# Designing a minibinder against N-acetylglutamate synthase

The target is N-acetylglutamate synthase from Robiginitomaculaceae, possibly a single domain of it.

Target sequence: MKLSLDNRVFIPVENSDNGVVSSKTRFHFWQQGIVFYADYFGGDVREGHIIGQFNDNGHGEMLYHCLTTDRDLKAGKATAKFSENQDGRLVMDLDWQWISGDESQGVSRYEEITDQELMKCPVP

Starting binder sequence: MKKLTPKEKFEEKRKEILDAQTVVYRGLKFAIEKAVKEGKKKGEPISEVLKKIEKLIRETVKENKELNKKMKKLEEEYKKQ

Computed backbone of the complex, before any changes:
């Protein structure tokens, strides 16, 4: 387990038009072995949860679901590729597909935020 | 002896549906955690556990949609009064 998501927080920085997350959405991850989890909220997401695992190639596969502020329950699946930006922060690139609704596909990019940035960031 | 107004009856039923939606969402989270725990206990590959979880999610999405239909009907009936 070279990479750990444990106690890391991500925010979305790029997302396809058909996504529901915004820069106000925060993703709090934790990990137990190769299995990882997140709770996410903010923007149009009232409550959300992720469960996933790391594959042998270091990519992630995950299922996500959320209750929106409009009381819609949305769900999807994704594969994740991890990298580091120039500041040494984790970058997570998702290739996702909705399980609910029109089952459309999209991409998104998330960046890790630091404890200092978390203290300054207004969150829901 | 106490008599509920139409508005009070509406609000009571509305609250019941909202509470049920919360239970549905939280029940999914609990069911996912339980599925992972049972899979680890049985030595089940996590990929197979994730397939079971996807099925749970699909069923829960349907349940929530039915609750939203009930809410819509409740709201429409109240407007007729």
């Amino acid at each position: 387990m070279k990479l750990s998501l444990d106690n890391r927080v991500f925010i979305p920085v790029e997302n396809s038009d058909n996504g529901v997350v915004s820069s106000k959405t925060r993703f709090h991850f934790w990990q137990q072995g190769i299995v990882f989890y997140a709770d996410y909220f903010g923007g149009d997401v009232r409550e959300g949860h992720i469960i996933g695992q790391f594959n042998d190639n270091g990519h992630g596969e995950m299922l996500y679901h959320c209750l929106t502020t409009d009381r819609d329950l949305k769900a999807g699946k994704a594969t994740a590729k991890f990298s580091e930006n120039q500041d040494g922060r984790l970058v997570m690139d998702l290739d996702w597909q909705w399980i609910s609704g029109d089952e459309s596909q999209g991409v998104s990019r998330y960046e890790e935020i630091t404890d200092q940035e978390l203290m300054k960031c207004p969150v829901p | 002896m106490k008599k509920l107004t139409p508005k009070e009856k509406f609000e009571e039923k509305r609250k019941e549906i909202l509470d049920a939606q919360t239970v549905v969402y939280r029940g999914l989270k609990f069911a996912i955690e339980k599925a992972v725990k049972e899979g680890k206990k049985k030595g089940e590959p996590i990929s197979e556990v994730l397939k079971k979880i996807e099925k749970l999610i699909r069923e829960t999405v349907k349940e929530n949609k039915e609750l939203n239909k009930k809410m819509k009907k409740l709201e429409e009936e109240y407007k007729k009064q």

All structures and binding effects described here come from computation rather than measurement.

## Contacts with the target's strands and I99 loop

For the L50T variant, we'd expect binding to be weaker than that of the template, meaning the best design so far, here the starting binder. L50, in the binder's helix 2, rests against target I51, E61 and L63. Threonine makes no lasting contact, probably because it is too short and polar to cover this largely nonpolar patch. Binder I53 also loses its hold on target I51. Leucine stays.

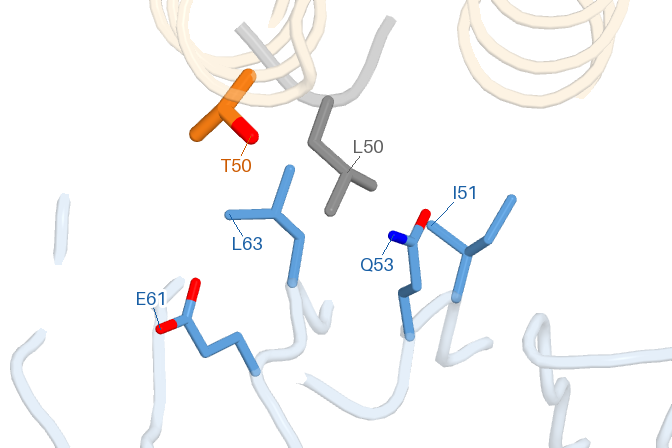
L50T is shown with target I51, Q53, E61 and L63, with the old side chain in gray, the new one in orange and target residues in blue. Throughout, dashed lines are the polar contacts of just the one model drawn; the text counts only contacts that most of the models share.

Consider L28Y, in the binder's helix 1. It is predicted to hurt binding. Both side chains lie against target H65, but with tyrosine, binder Y25 loses a hydrogen bond to the backbone of target G48, binder K29 a salt bridge to target D39, and binder I32 its contact with target I51. The ring may unsettle its neighbors, and it is not kept.

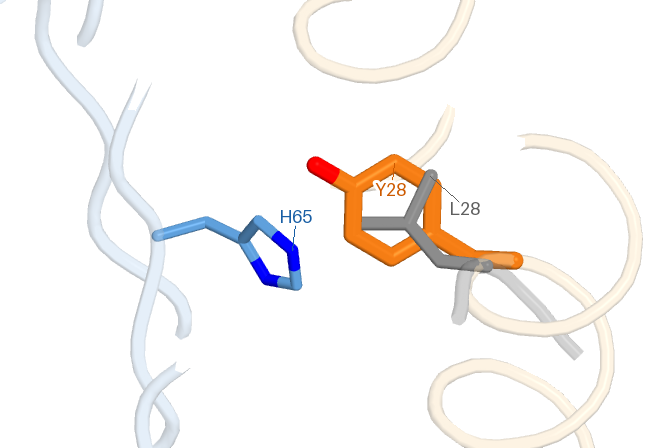
L28Y is shown beside target H65.

R58K in the binder, compared with the template, produces roughly equivalent predicted binding. Lysine preserves this helix 2 position's contact with target I99 but gives up the salt bridge to target E103. That bridge may contribute little, or new hydrogen bonds elsewhere may offset its loss. The template is unchanged.

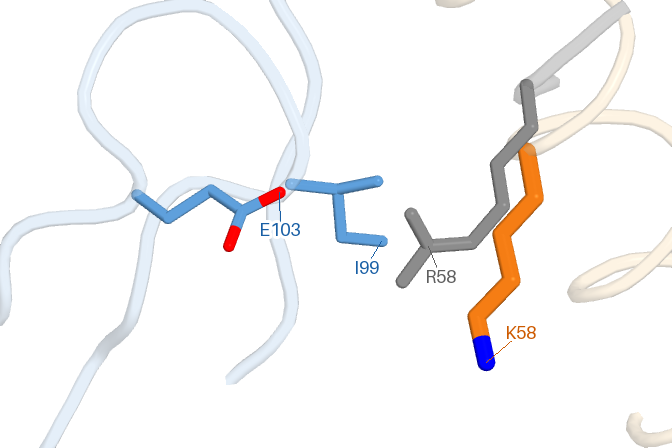
R58K is shown with target I99 and E103.

## Helix 1 opposite target H65, R71 and D72

For the K15E variant, we'd expect binding to be far stronger than the template's. Binder K15 has no stable partner on the target, whereas glutamate forms a salt bridge with target R71, and binder D19, one helical turn away, now forms one too. The likely explanation is that reversing the charge creates an acidic patch suited to the arginine. Other contacts shift as well: binder I57 reaches target I99, while binder K29 loses its bridge to target D39. This variant becomes the template.

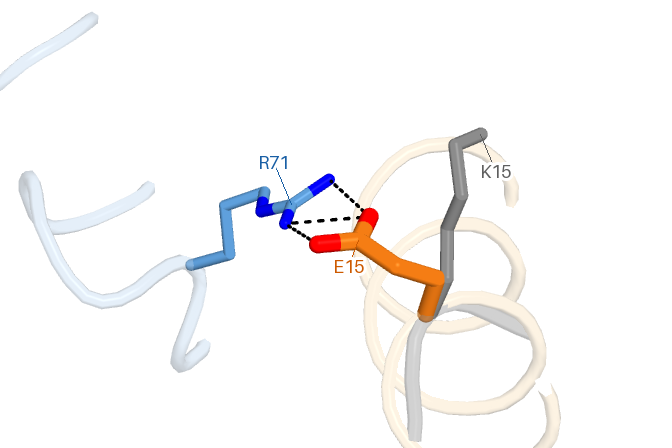
K15E is shown with target R71, with the old binder laid onto the new pose.

Now take L28E. It is predicted to leave binding about the same. Glutamate lies against target H65 as leucine does and adds a hydrogen bond to it, while binder K29 regains its bridge to target D39. These gains may only repay the cost of partly removing a charged group from water. The template keeps L28.

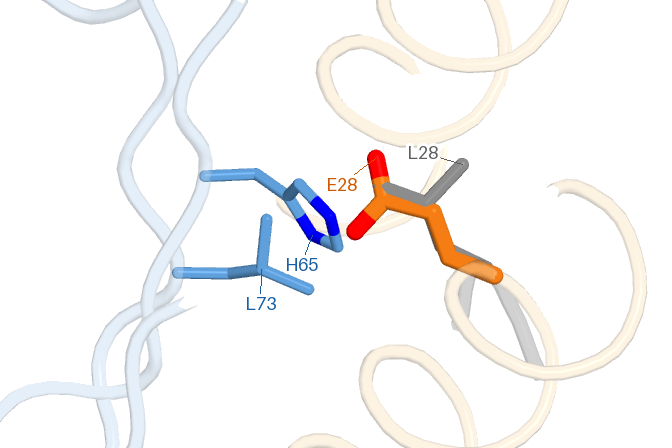
L28E is shown with target H65 and L73.

Q21K in the binder, compared with the template, produces tighter predicted binding. The glutamine only grazes target L67, R71 and D72. Lysine settles against D72 and forms a salt bridge with it, so the gain plausibly comes from giving that acidic residue a positive partner. Q21K joins K15E in the template.

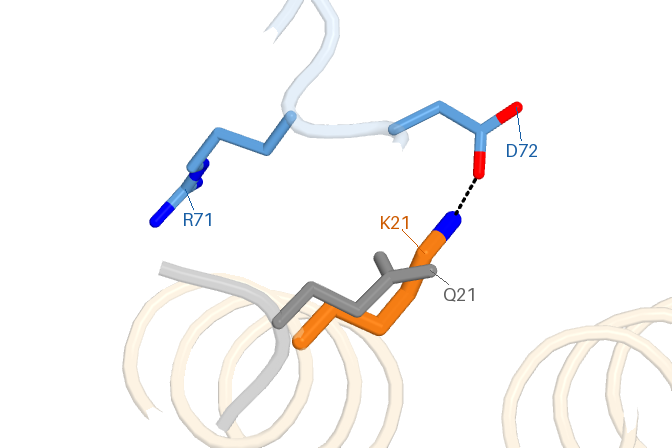
Q21K is shown with target R71 and D72.

For the E15K variant, we'd expect binding to be weaker than the template's. Restoring lysine removes this position's salt bridge to target R71. Binder K21 also stops packing against target D72, and binder Y25 loses the hydrogen bonds it makes in the template to target E47 and H49. The reversal supports the inference that E15 matters even with K21 present, and glutamate stays.

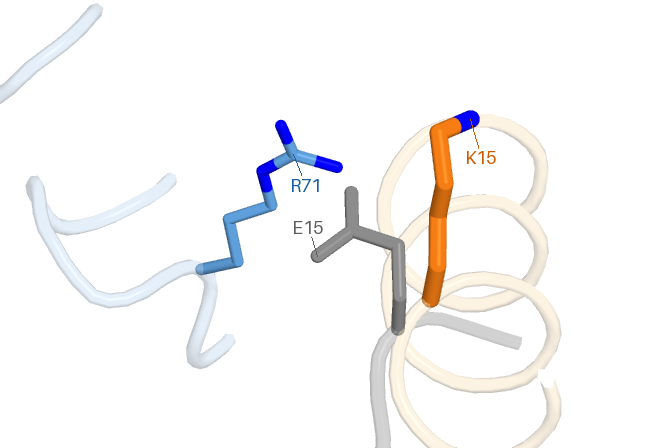
E15K is shown beside target R71.

## Polar positions along both helices

Let's turn to R58E. It is predicted to make little difference to binding. In the current template, binder R58 contacts target I99 but sits near the like charge of target K77. Glutamate removes that repulsion yet only brushes I99, so the effects may cancel. Together with R58K, this suggests a tolerant position. The replacement is not adopted.

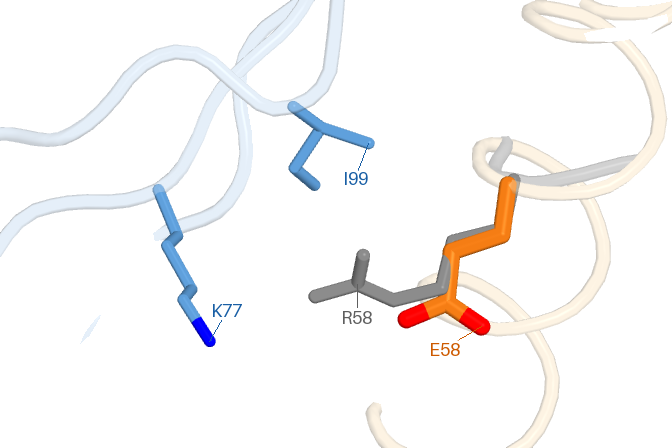
R58E is shown with target K77 and I99.

D19N in the binder, compared with the template, produces about equal predicted binding. The salt bridge from this helix 1 position to target R71 becomes a hydrogen bond. A neutral partner appears sufficient here, perhaps because binder E15 still supplies a negative charge. The template retains D19.

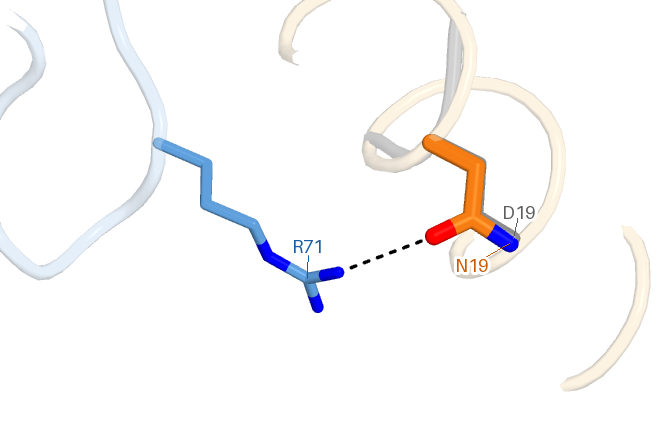
D19N is shown beside target R71.

For the S47A variant, we'd expect binding to be on par with the template's. Serine and alanine both make only glancing contact from helix 2 to target Q53, which suggests that the hydroxyl adds little to the interface. Serine remains.

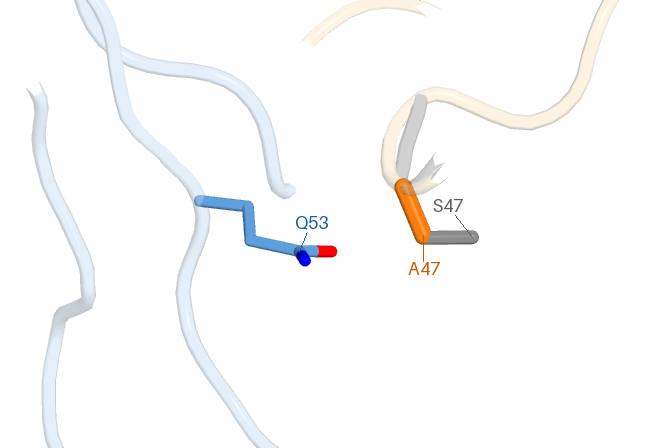
S47A is shown beside target Q53.

Consider E54P. It is predicted to hurt binding severely. Binder E54 lies against target L63 and forms a salt bridge with target K77, and proline keeps only the L63 contact. Proline also lacks the backbone amide hydrogen that a helix needs, so it may distort helix 2 and shift the whole binder. That would explain the losses on helix 1, where E15 and D19 no longer bridge to target R71. The template is unchanged.

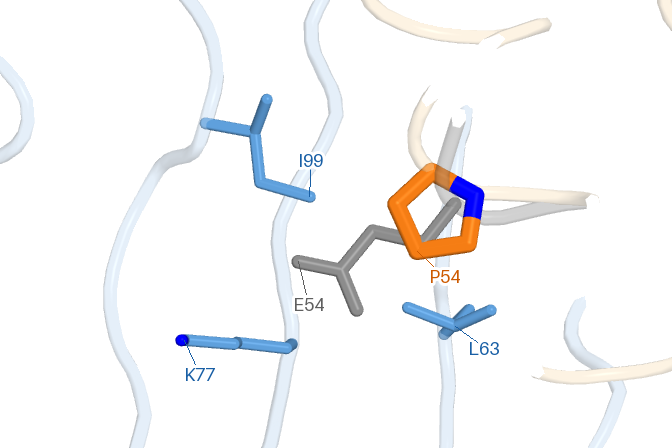
E54P is shown with target L63, K77 and I99.

## Helix 1 around the target's D70 loop

L18W in the binder, compared with the template, produces looser predicted binding. Tryptophan rests against target R71 as leucine does, but the salt bridges from binder E15 and D19 to that arginine disappear, as does the packing of binder K21 against target D72. The bulky ring probably disturbs the geometry these charged pairs need. Leucine stays.

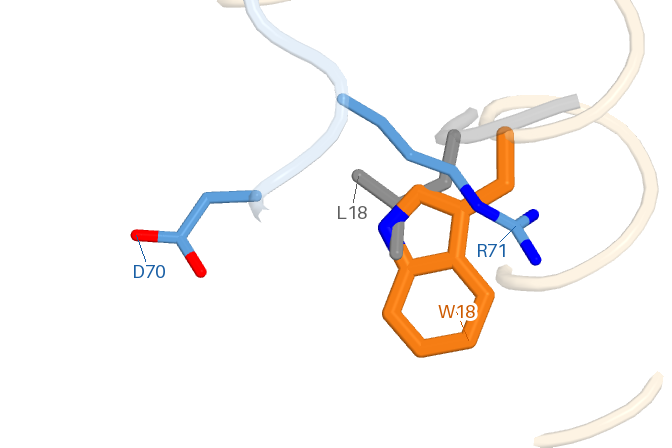
L18W is shown with target D70 and R71.

For the T22F variant, we'd expect binding to be much like the template's. Binder T22 only skims target L67 and R71, while phenylalanine makes fuller contact with L67, and binder L28 gains contact with target L73. The contacts do not explain why this added packing brings no clear benefit. The template keeps T22.

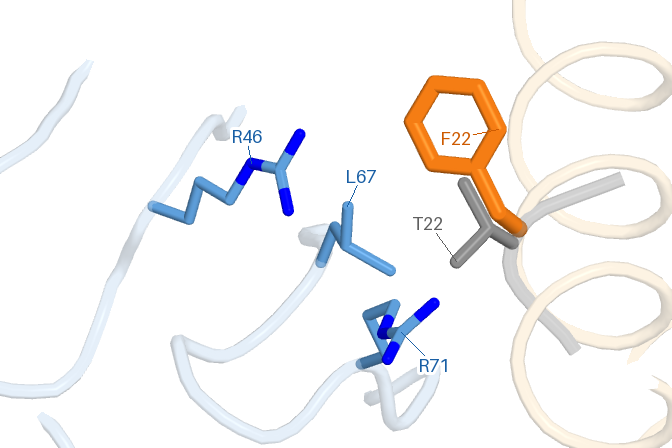
T22F is shown with target R46, L67 and R71.

Next comes K21R. It is predicted to leave binding essentially unchanged. Arginine preserves both the packing and the salt bridge with target D72, and adds hydrogen bonds to the backbone of target D70 and R71. The positive charge that the two side chains share therefore seems to be what counts. Lysine remains.

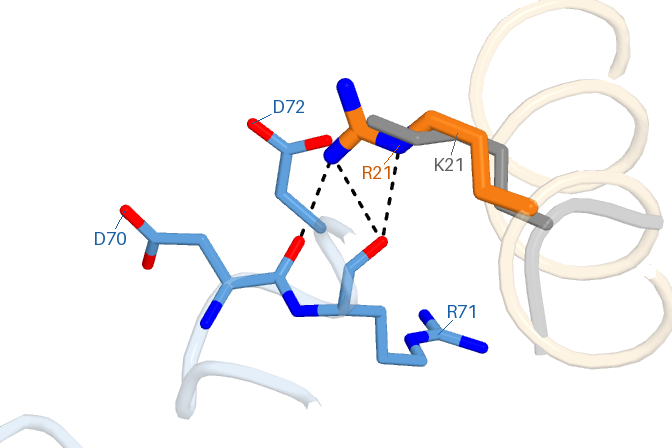
K21R is shown with target D70, R71 and D72.

## Packing over target I51, L63 and H65

L50Y in the binder, compared with the template, produces looser predicted binding. Leucine in this template contacts target I51 and Q53. Tyrosine instead lies along target E61, M62 and L63, hydrogen bonding to the backbone of the last two. Meanwhile, binder Y25 and K29 lose their polar links to target E47, and binder E54 loses its bridge to target K77. As neither threonine nor tyrosine holds on to target I51, leucine's size and nonpolar shape appear to suit the site, and it is retained.

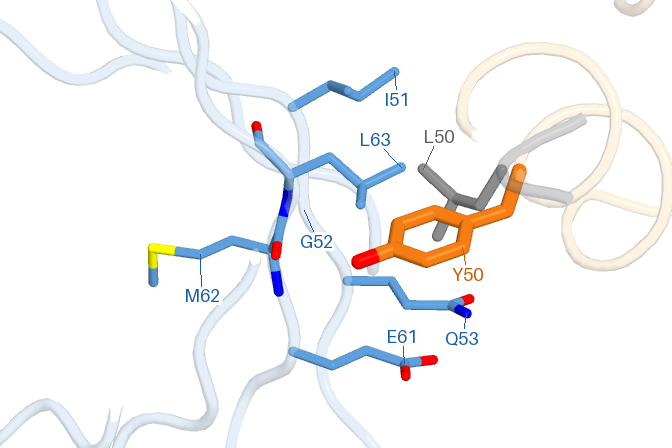
L50Y is shown with target I51, G52, Q53, E61, M62 and L63.

For the I57V variant, we'd expect binding to be weaker than the template's. Binder I57, in helix 2, spans target L63 and I99. Valine, one carbon smaller, reaches only I99, and binder Y25 loses its hydrogen bonds to target E47 and H49. The extra carbon probably fills a gap and helps seat the binder. Isoleucine stays.

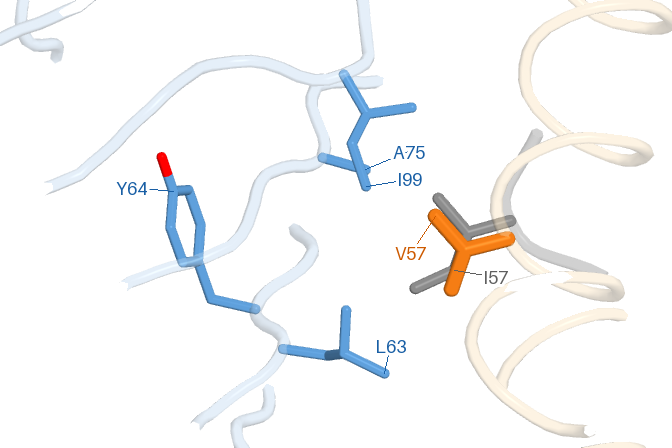
I57V is shown with target L63, Y64, A75 and I99.

Let's look at L28Q. It is predicted to hurt binding. Glutamine keeps leucine's contact with target H65 and adds a hydrogen bond, but binder Y25 loses its hydrogen bonds to target E47 and H49, and binder K21 its packing against target D72. As with glutamate, which was tolerated in an earlier template, a hydrogen bond to H65 brings no net gain. The outcome at this position seems to depend more on how the surrounding contacts respond. The template keeps L28.

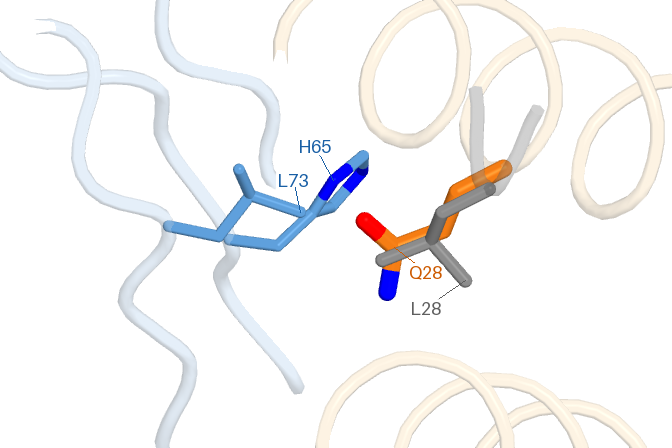
L28Q is shown with target H65 and L73.

## The interface as a whole

The best design carries K15E and Q21K. It is predicted to bind far more strongly than the starting binder, and its interface is modelled with confidence.

Final binder sequence: MKKLTPKEKFEEKREEILDAKTVVYRGLKFAIEKAVKEGKKKGEPISEVLKKIEKLIRETVKENKELNKKMKKLEEEYKKQ

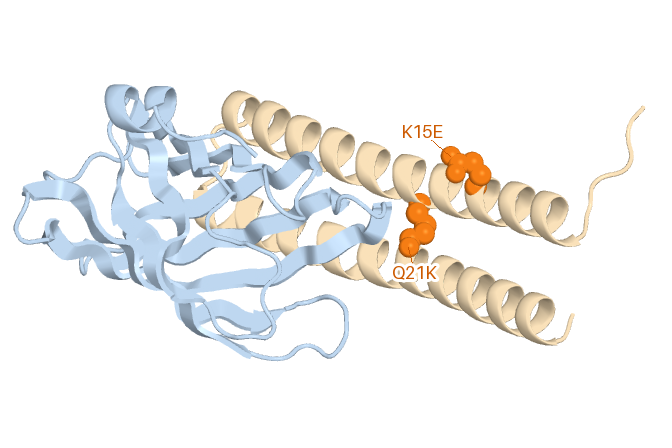
The final complex is shown with the target in pale blue, the binder in pale orange and the side chains that differ from the start as orange spheres.

The predictions favor a binder that matches the adjacent charges of target R71 and D72, with glutamate at binder position 15 and lysine or arginine at 21. Around them, leucine at 18 lies against R71, and either aspartate or asparagine serves at 19. Farther along helix 1, Y25 covers target H65, C66 and L67 and hydrogen bonds to target E47 and H49. It is never replaced, but several variants with weaker predicted binding lose one or both of those bonds.

Over the target's strands, the predictions favor medium-sized aliphatic side chains: binder L28 on target H65, binder L50 on target I51, and binder I57 between target L63 and I99. Binder positions 22, 47 and 58 accept the replacements tried, and 28 also accepts glutamate. The predictions argue against lysine at 15, large aromatic rings at 18, 28 and 50, glutamine at 28, smaller side chains at 50 and 57, and proline at 54 within helix 2.